User: The target is the carrier domain of the non-reducing polyketide synthase aoiG from Aspergillus oryzae: PHVEDAWQQVLEMIARELGVDPGQLTEDVNFTDMGVDSLMSLTIIGNFREFLSLDVPWSLFEDCPSVQSLRIYLNMSS
The starting minibinder, 74 residues long, is: STPLDRVMTRAVGAFRRFKVAGGDAEALERIRQEALELKRELKQVRGADPKEVRAVMKFINDLLAVVEARQRAL

This is the structural model for those sequences.
């Protein structure tokens, strides 16, 4: 149950930074196509680490360019 | 925390201060100097994943670029 809660928190945090509705972050979405750049991506990662206690690398969005790839990564990391 | 994590944590803090600095010339210069120091510190980091180092380096360079652009606009 906490995995799905955590995933929703991840999506909501990304959406908040982008200024979009979390529902727009469908599995096939590429983060750079939505406007995530270097400054935004590492701000998001910092927020993940600080507020969600996720131990993710600073290269996260380089390794996980899509919503689907990020979901898979977080499942494999937990 | 690792040395890389400490560099990036400070870099994010500097960017957060940039976002609220507006046209405060002294604040912008302090942020620029901190970003330059972080860049020097990053070059001394050893043993970190090269992908992570590249991501942090790009962040610092992009921060410098936006700070310097705002300074020129004053």
């Amino acid at each position: 149950p906490h995995v799905e809660d955590a995933w929703q928190q991840v999506l909501e945090m990304i959406a908040r930074e982008l200024g979009v509705d979390p529902g727009q972050l469908t599995e096939d979405v590429n983060f750079t196509d939505m406007g995530v750049d270097s400054l935004m991506s590492l701000t998001i990662i910092g927020n993940f680490r600080e507020f969600l206690s996720l131990d993710v690398p600073w290269s996260l969005f380089e390794d996980c360019p899509s919503v689907q790839s990020l979901r898979i990564y977080l499942n494999m990391s937990s | 925390s690792t040395p890389l994590d400490r560099v990036m944590t400070r870099a994010v803090g500097a960017f957060r201060r940039f976002k609220v600095a507006g046209g405060d010339a002294e604040a912008l210069e302090r942020i620029r100097q901190e970003a330059l120091e972080l860049k020097r510190e990053l070059k001394q980091v050893r043993g970190a994943d090269p992908k992570e180092v590249r991501a942090v380096m790009k962040f610092i360079n992009d921060l410098l670029a936006v700070v310097e652009a705002r300074q020129r606009a004053l």
Where do they meet?

Expert: Binder helices 1 and 3 cover the target's hydrophobic L39, L42 and W58, bordered by its polar S38, N47, R49, E50 and D63. The structures and binding effects here are a model's plausible guesses, not measurements.

User: What do the binder edits D5Y, A55T and K58Y do?

Expert: In helix 1, D5 forms a salt bridge with target R49 and a hydrogen bond with target W58. In helix 3, A55 grazes target L42, W58 and S59, while K58 rests against target S38. Computed binding goes down sharply, with no reliable placement. Losing the salt bridge may contribute, but no edit is isolated.

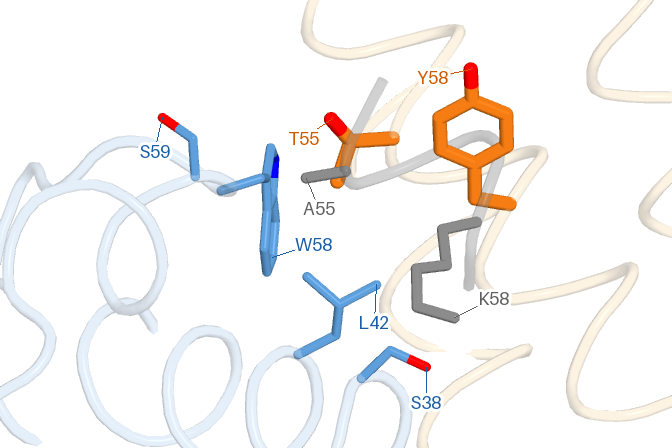
A55T and K58Y near target S38, L42, W58 and S59, with old side chains gray, new ones orange and target residues blue. Here and below, any dashes link polar atoms that lie close in one sampled model; a bond that most other predictions lack is treated as absent in the text.

User: And E52D with F59V?

Expert: In helix 3, E52 touches target P57 and hydrogen-bonds to the target W58 backbone; F59 covers target L39 and L42. Predicted affinity falls. D52 only brushes target S59, V59 meets target S38 and L42, and binder L4 and V56 leave target W58. Both replacements may be too short.

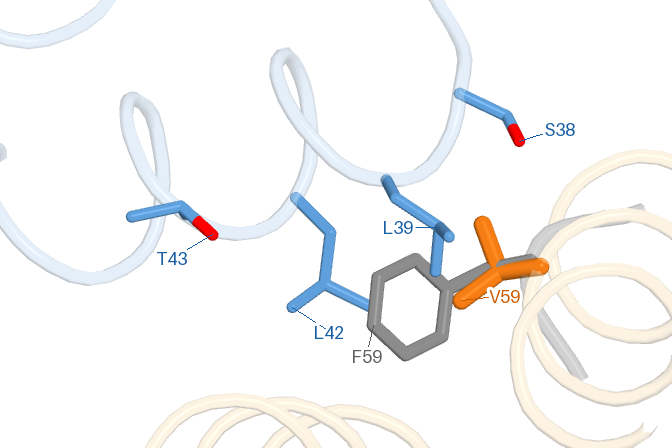
F59V beside target S38, L39, L42 and T43.

User: What about A55L and V66W?

Expert: A55 lightly touches the target, and V66, further along helix 3, contacts target L39. The pair is expected to hurt. L55 reaches target S59 and E62, and W66 keeps target L39, but binder L4 and V56 lose target W58. Extra bulk may shift the binder.

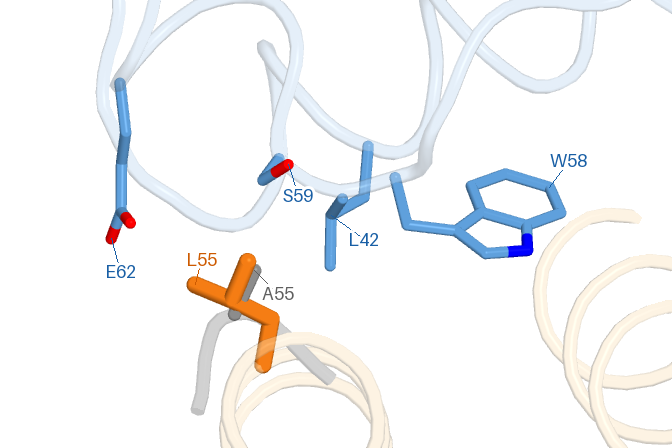
A55L among target L42, W58, S59 and E62.

User: L63H alone?

Expert: L63, in helix 3, skims target L39. Computed binding goes down. Histidine makes the same marginal contact, so the contacts don't explain this.

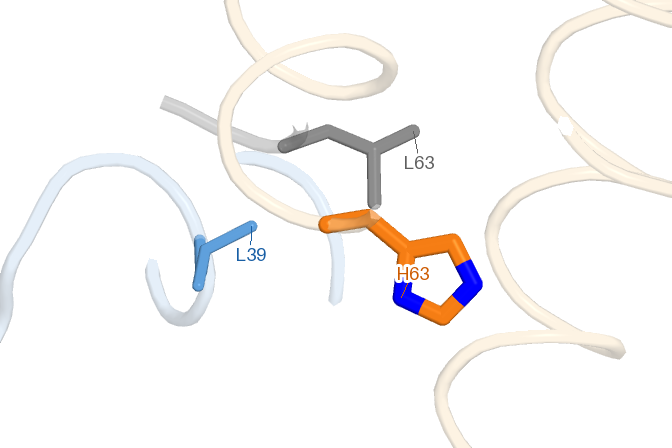
L63H near target L39.

User: How about A11L?

Expert: A11, in helix 1, has no consistent target contact. Predicted affinity rises greatly, and this variant replaces the start as the baseline. L11 reaches target L42, as do binder V12 and F15. Leucine probably fills a hydrophobic gap that alanine leaves open.

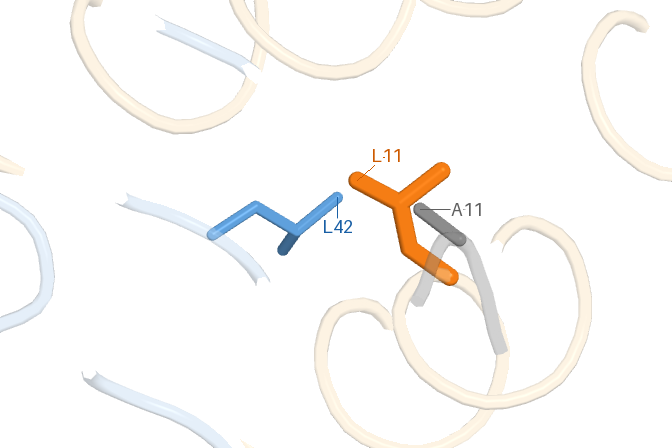
A11L beside target L42.

User: L11A, E52L and A55G?

Expert: L11 contacts target L42 and A55 target S59, while E52 now hydrogen-bonds to target W58 and S59. Computed binding goes down steeply, and the binder's position becomes uncertain. The reversal presumably reopens the gap, leucine's side chain cannot hydrogen-bond, and glycine may loosen the helix.

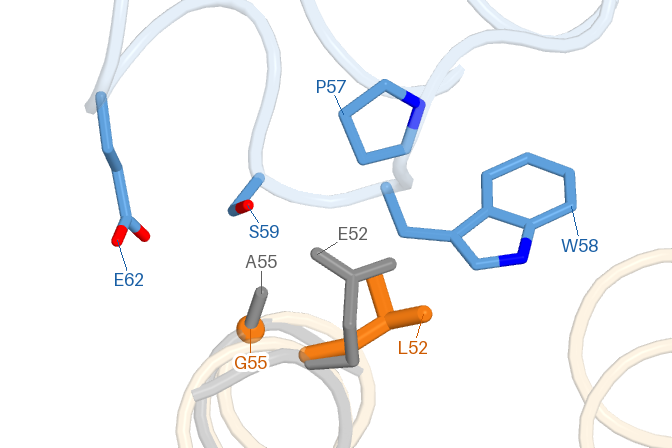
E52L and A55G, overlaid on the earlier pose, near target P57, W58, S59 and E62.

User: R16H with E52M?

Expert: R16, in helix 1, hydrogen-bonds to target N47 and pairs with target E50; E52 bonds to target W58 and S59. Predicted affinity falls a long way. H16 has no stable partner and M52 keeps only target P57, suggesting the loss of two polar anchors.

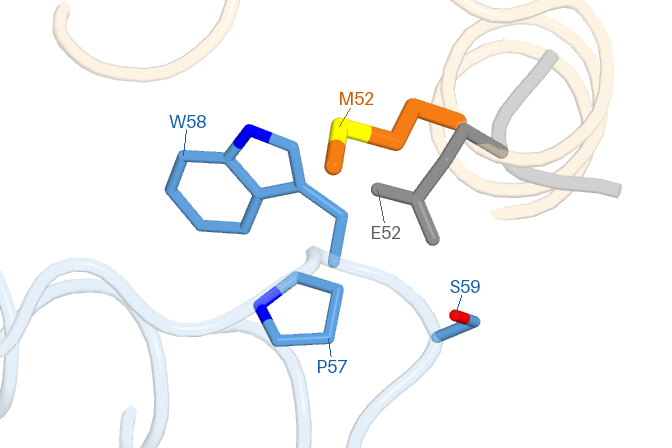
E52M beside target P57, W58 and S59.

User: What of M8W, K19Q and D62K?

Expert: In helix 1, M8 lies against target L42 and W58, and K19 hydrogen-bonds to target T43. D62, in helix 3, bonds to target S38 and touches target L39. These edits are expected to hurt badly, and no dependable complex emerges. Crowding by tryptophan or the charge reversal could be responsible.

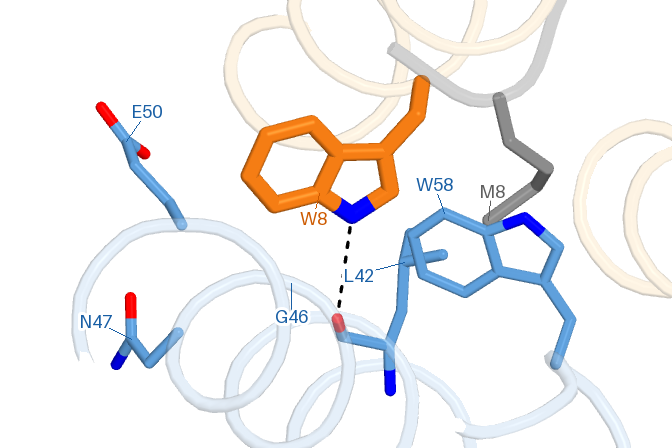
M8W among target L42, G46, N47, E50 and W58.

User: L11F, A55V and F59I?

Expert: L11 meets target L42, A55 target S59, and F59 target S38, S41 and L42. Computed binding goes far down. F11 only grazes target L42, which binder M8 loses; V55 adds target E62, and I59 drops target S41. Shape seems to matter beyond hydrophobicity.

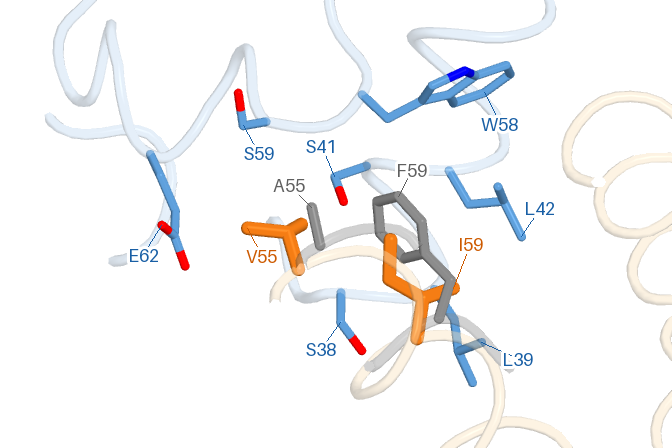
F59I and A55V near target S38, S41, L42, S59 and E62.

User: V12I plus V56I?

Expert: V12, in helix 1, touches target L42, and V56, in helix 3, target W58. Predicted affinity rises, making this the baseline. Both isoleucines and binder F59 contact target W58. Fuller packing around that ring may outweigh lost hydrogen bonds from binder D5 and R16.

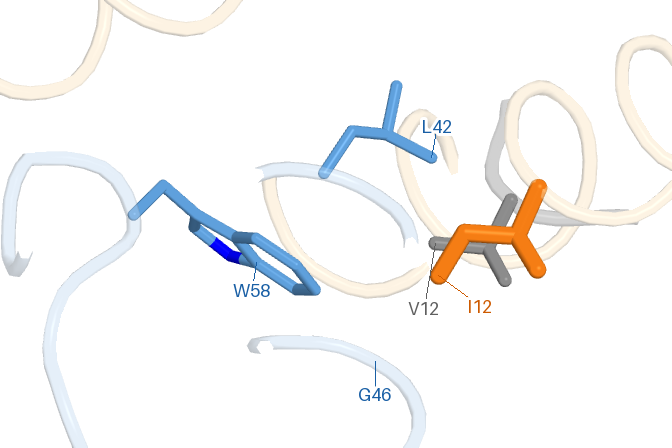
V12I near target L42, G46 and W58.

User: What does T9E do?

Expert: T9, in helix 1, has no regular target partner. Computed binding is about unchanged, so the baseline stays. E9 finds no partner either, which probably explains the tolerance.

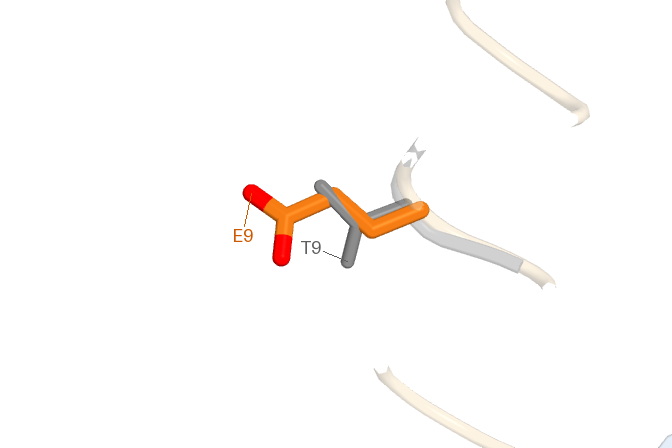
T9E, with no target residue close enough to draw.

User: K58N and L63W?

Expert: K58 now just brushes target S38, and L63 target L39. Predicted affinity falls sharply. The replacements remain peripheral, yet binder L11 and I12 lose target L42, so the edits may disturb central packing indirectly.

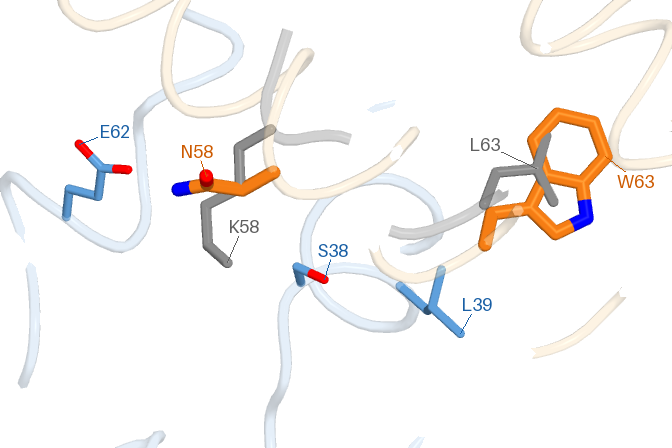
K58N and L63W near target S38, L39 and E62.

User: A35I with E52Q?

Expert: A35, in helix 2, has no lasting target contact; E52 engages target P57, W58 and S59. Predicted affinity holds roughly level, and neither edit is kept. I35 remains outside the interface. Q52 retains target P57 and the bond to the target W58 backbone, suggesting that the bonds to target S59 are dispensable.

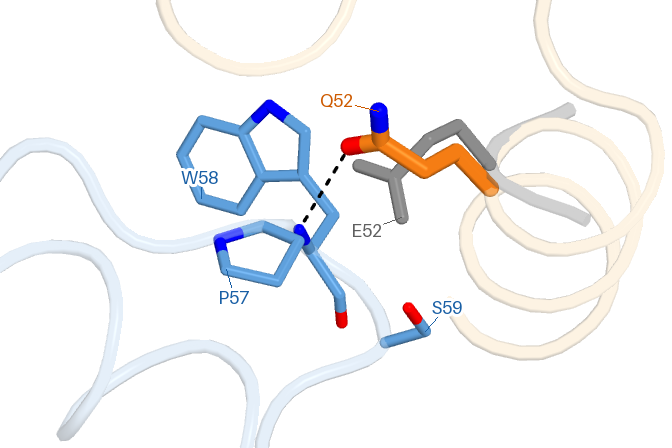
E52Q beside target P57, W58 and S59.

User: And F59V by itself?

Expert: F59 spans target S38, L42 and W58. This edit is expected to hurt greatly. Valine misses target W58, and binder E52 loses its bonds to target S59. The large ring probably helps seat helix 3.

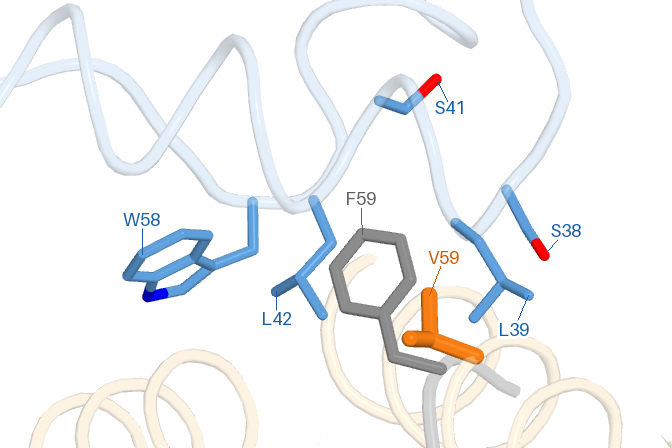
F59V among target S38, L39, S41, L42 and W58.

User: M8A, I12V and E52Q?

Expert: M8 and I12 both contact target L42 and W58, while E52 engages target P57, W58 and S59. Computed binding goes up, and this variant becomes the baseline. A8 keeps target W58, V12 adds target G46, Q52 holds the target W58 backbone, and binder D5 and R16 regain their hydrogen bonds. Smaller side chains may let helix 1 settle closer, though no single edit can be credited.

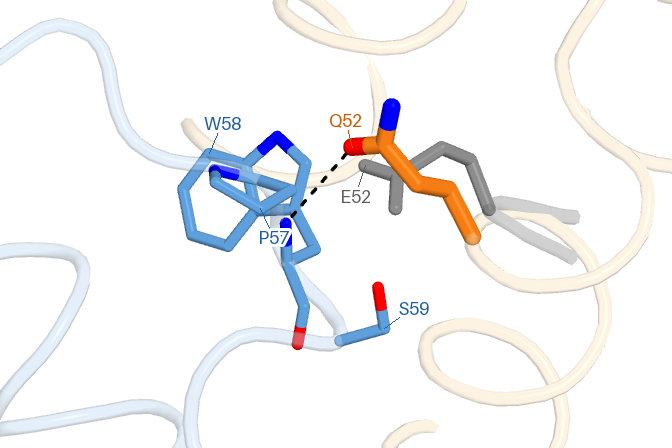
E52Q near target P57, W58 and S59.

User: How about F15L, Q52E and F59M?

Expert: F15, in helix 1, touches target L39; Q52 meets target P57 and W58; F59 covers target S38, S41 and L42. Computed binding hardly moves, leaving the baseline in place. L15 adds target L42, and E52 bonds to target S59 but approaches the like-charged target D63. M59 keeps phenylalanine's partners, perhaps because it reaches further than valine or isoleucine.

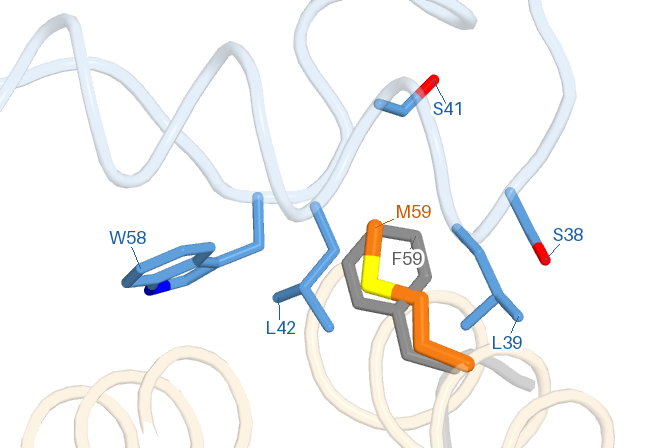
F59M among target S38, L39, S41, L42 and W58.

User: L11A, F59Y and D62N?

Expert: L11 contacts target L42, F59 target S38, S41 and L42, and D62 target S38 and L39. Predicted affinity falls. A11 loses contact, Y59 meets target L39 and L42 and hydrogen-bonds to target T43, and N62 preserves aspartate's contacts. Given the effect of A11L alone, removing leucine is the likeliest cause.

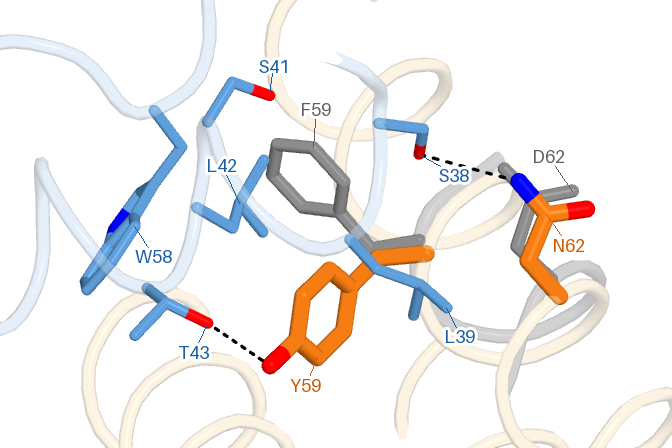
F59Y and D62N near target S38, L39, L42 and T43.

User: What happens with I56W?

Expert: I56 sits against target W58. Computed binding goes down heavily. No trustworthy arrangement is predicted; tryptophan is probably too bulky for a space that accepts valine and isoleucine.

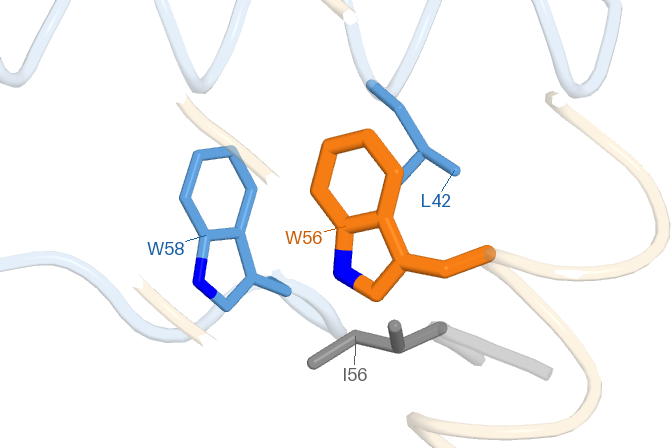
I56W beside target L42 and W58.

User: Which design comes out best?

Expert: The one carrying M8A, A11L, E52Q and V56I: STPLDRVATRLVGAFRRFKVAGGDAEALERIRQEALELKRELKQVRGADPKQVRAIMKFINDLLAVVEARQRAL
Its predicted affinity is far above the start's, and its interface is confidently modelled.

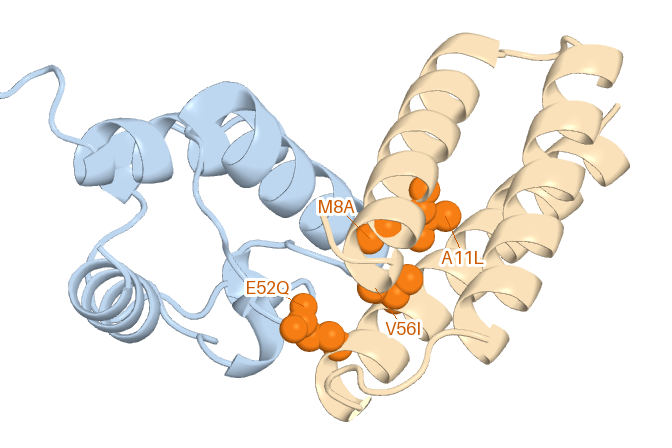
The final complex, with the target pale blue, the binder pale orange and side chains differing from the start as orange spheres.

User: What does this target want from a binder?

Expert: The predictions favor closely fitted hydrophobic packing around target L42 and W58. On the binder, that means leucine at 11, the clearest single gain, and phenylalanine, or possibly methionine, at 59. Isoleucine suits 56, alongside compact A8, V12 and A55, while F15 and V66 cover target L39.

Around this center, they favor keeping polar partners: binder D5 for target R49, R16 for target N47 and E50, K51 for target D63, D62 for target S38, and glutamine or glutamate at 52 for the target W58 backbone.

They disfavor alanine at 11, valine at 59, tryptophan at 56 and histidine at 63. Less certainly, because the edits come in groups, they also argue against added bulk at 8 or 55 and a short or nonpolar side chain at 52.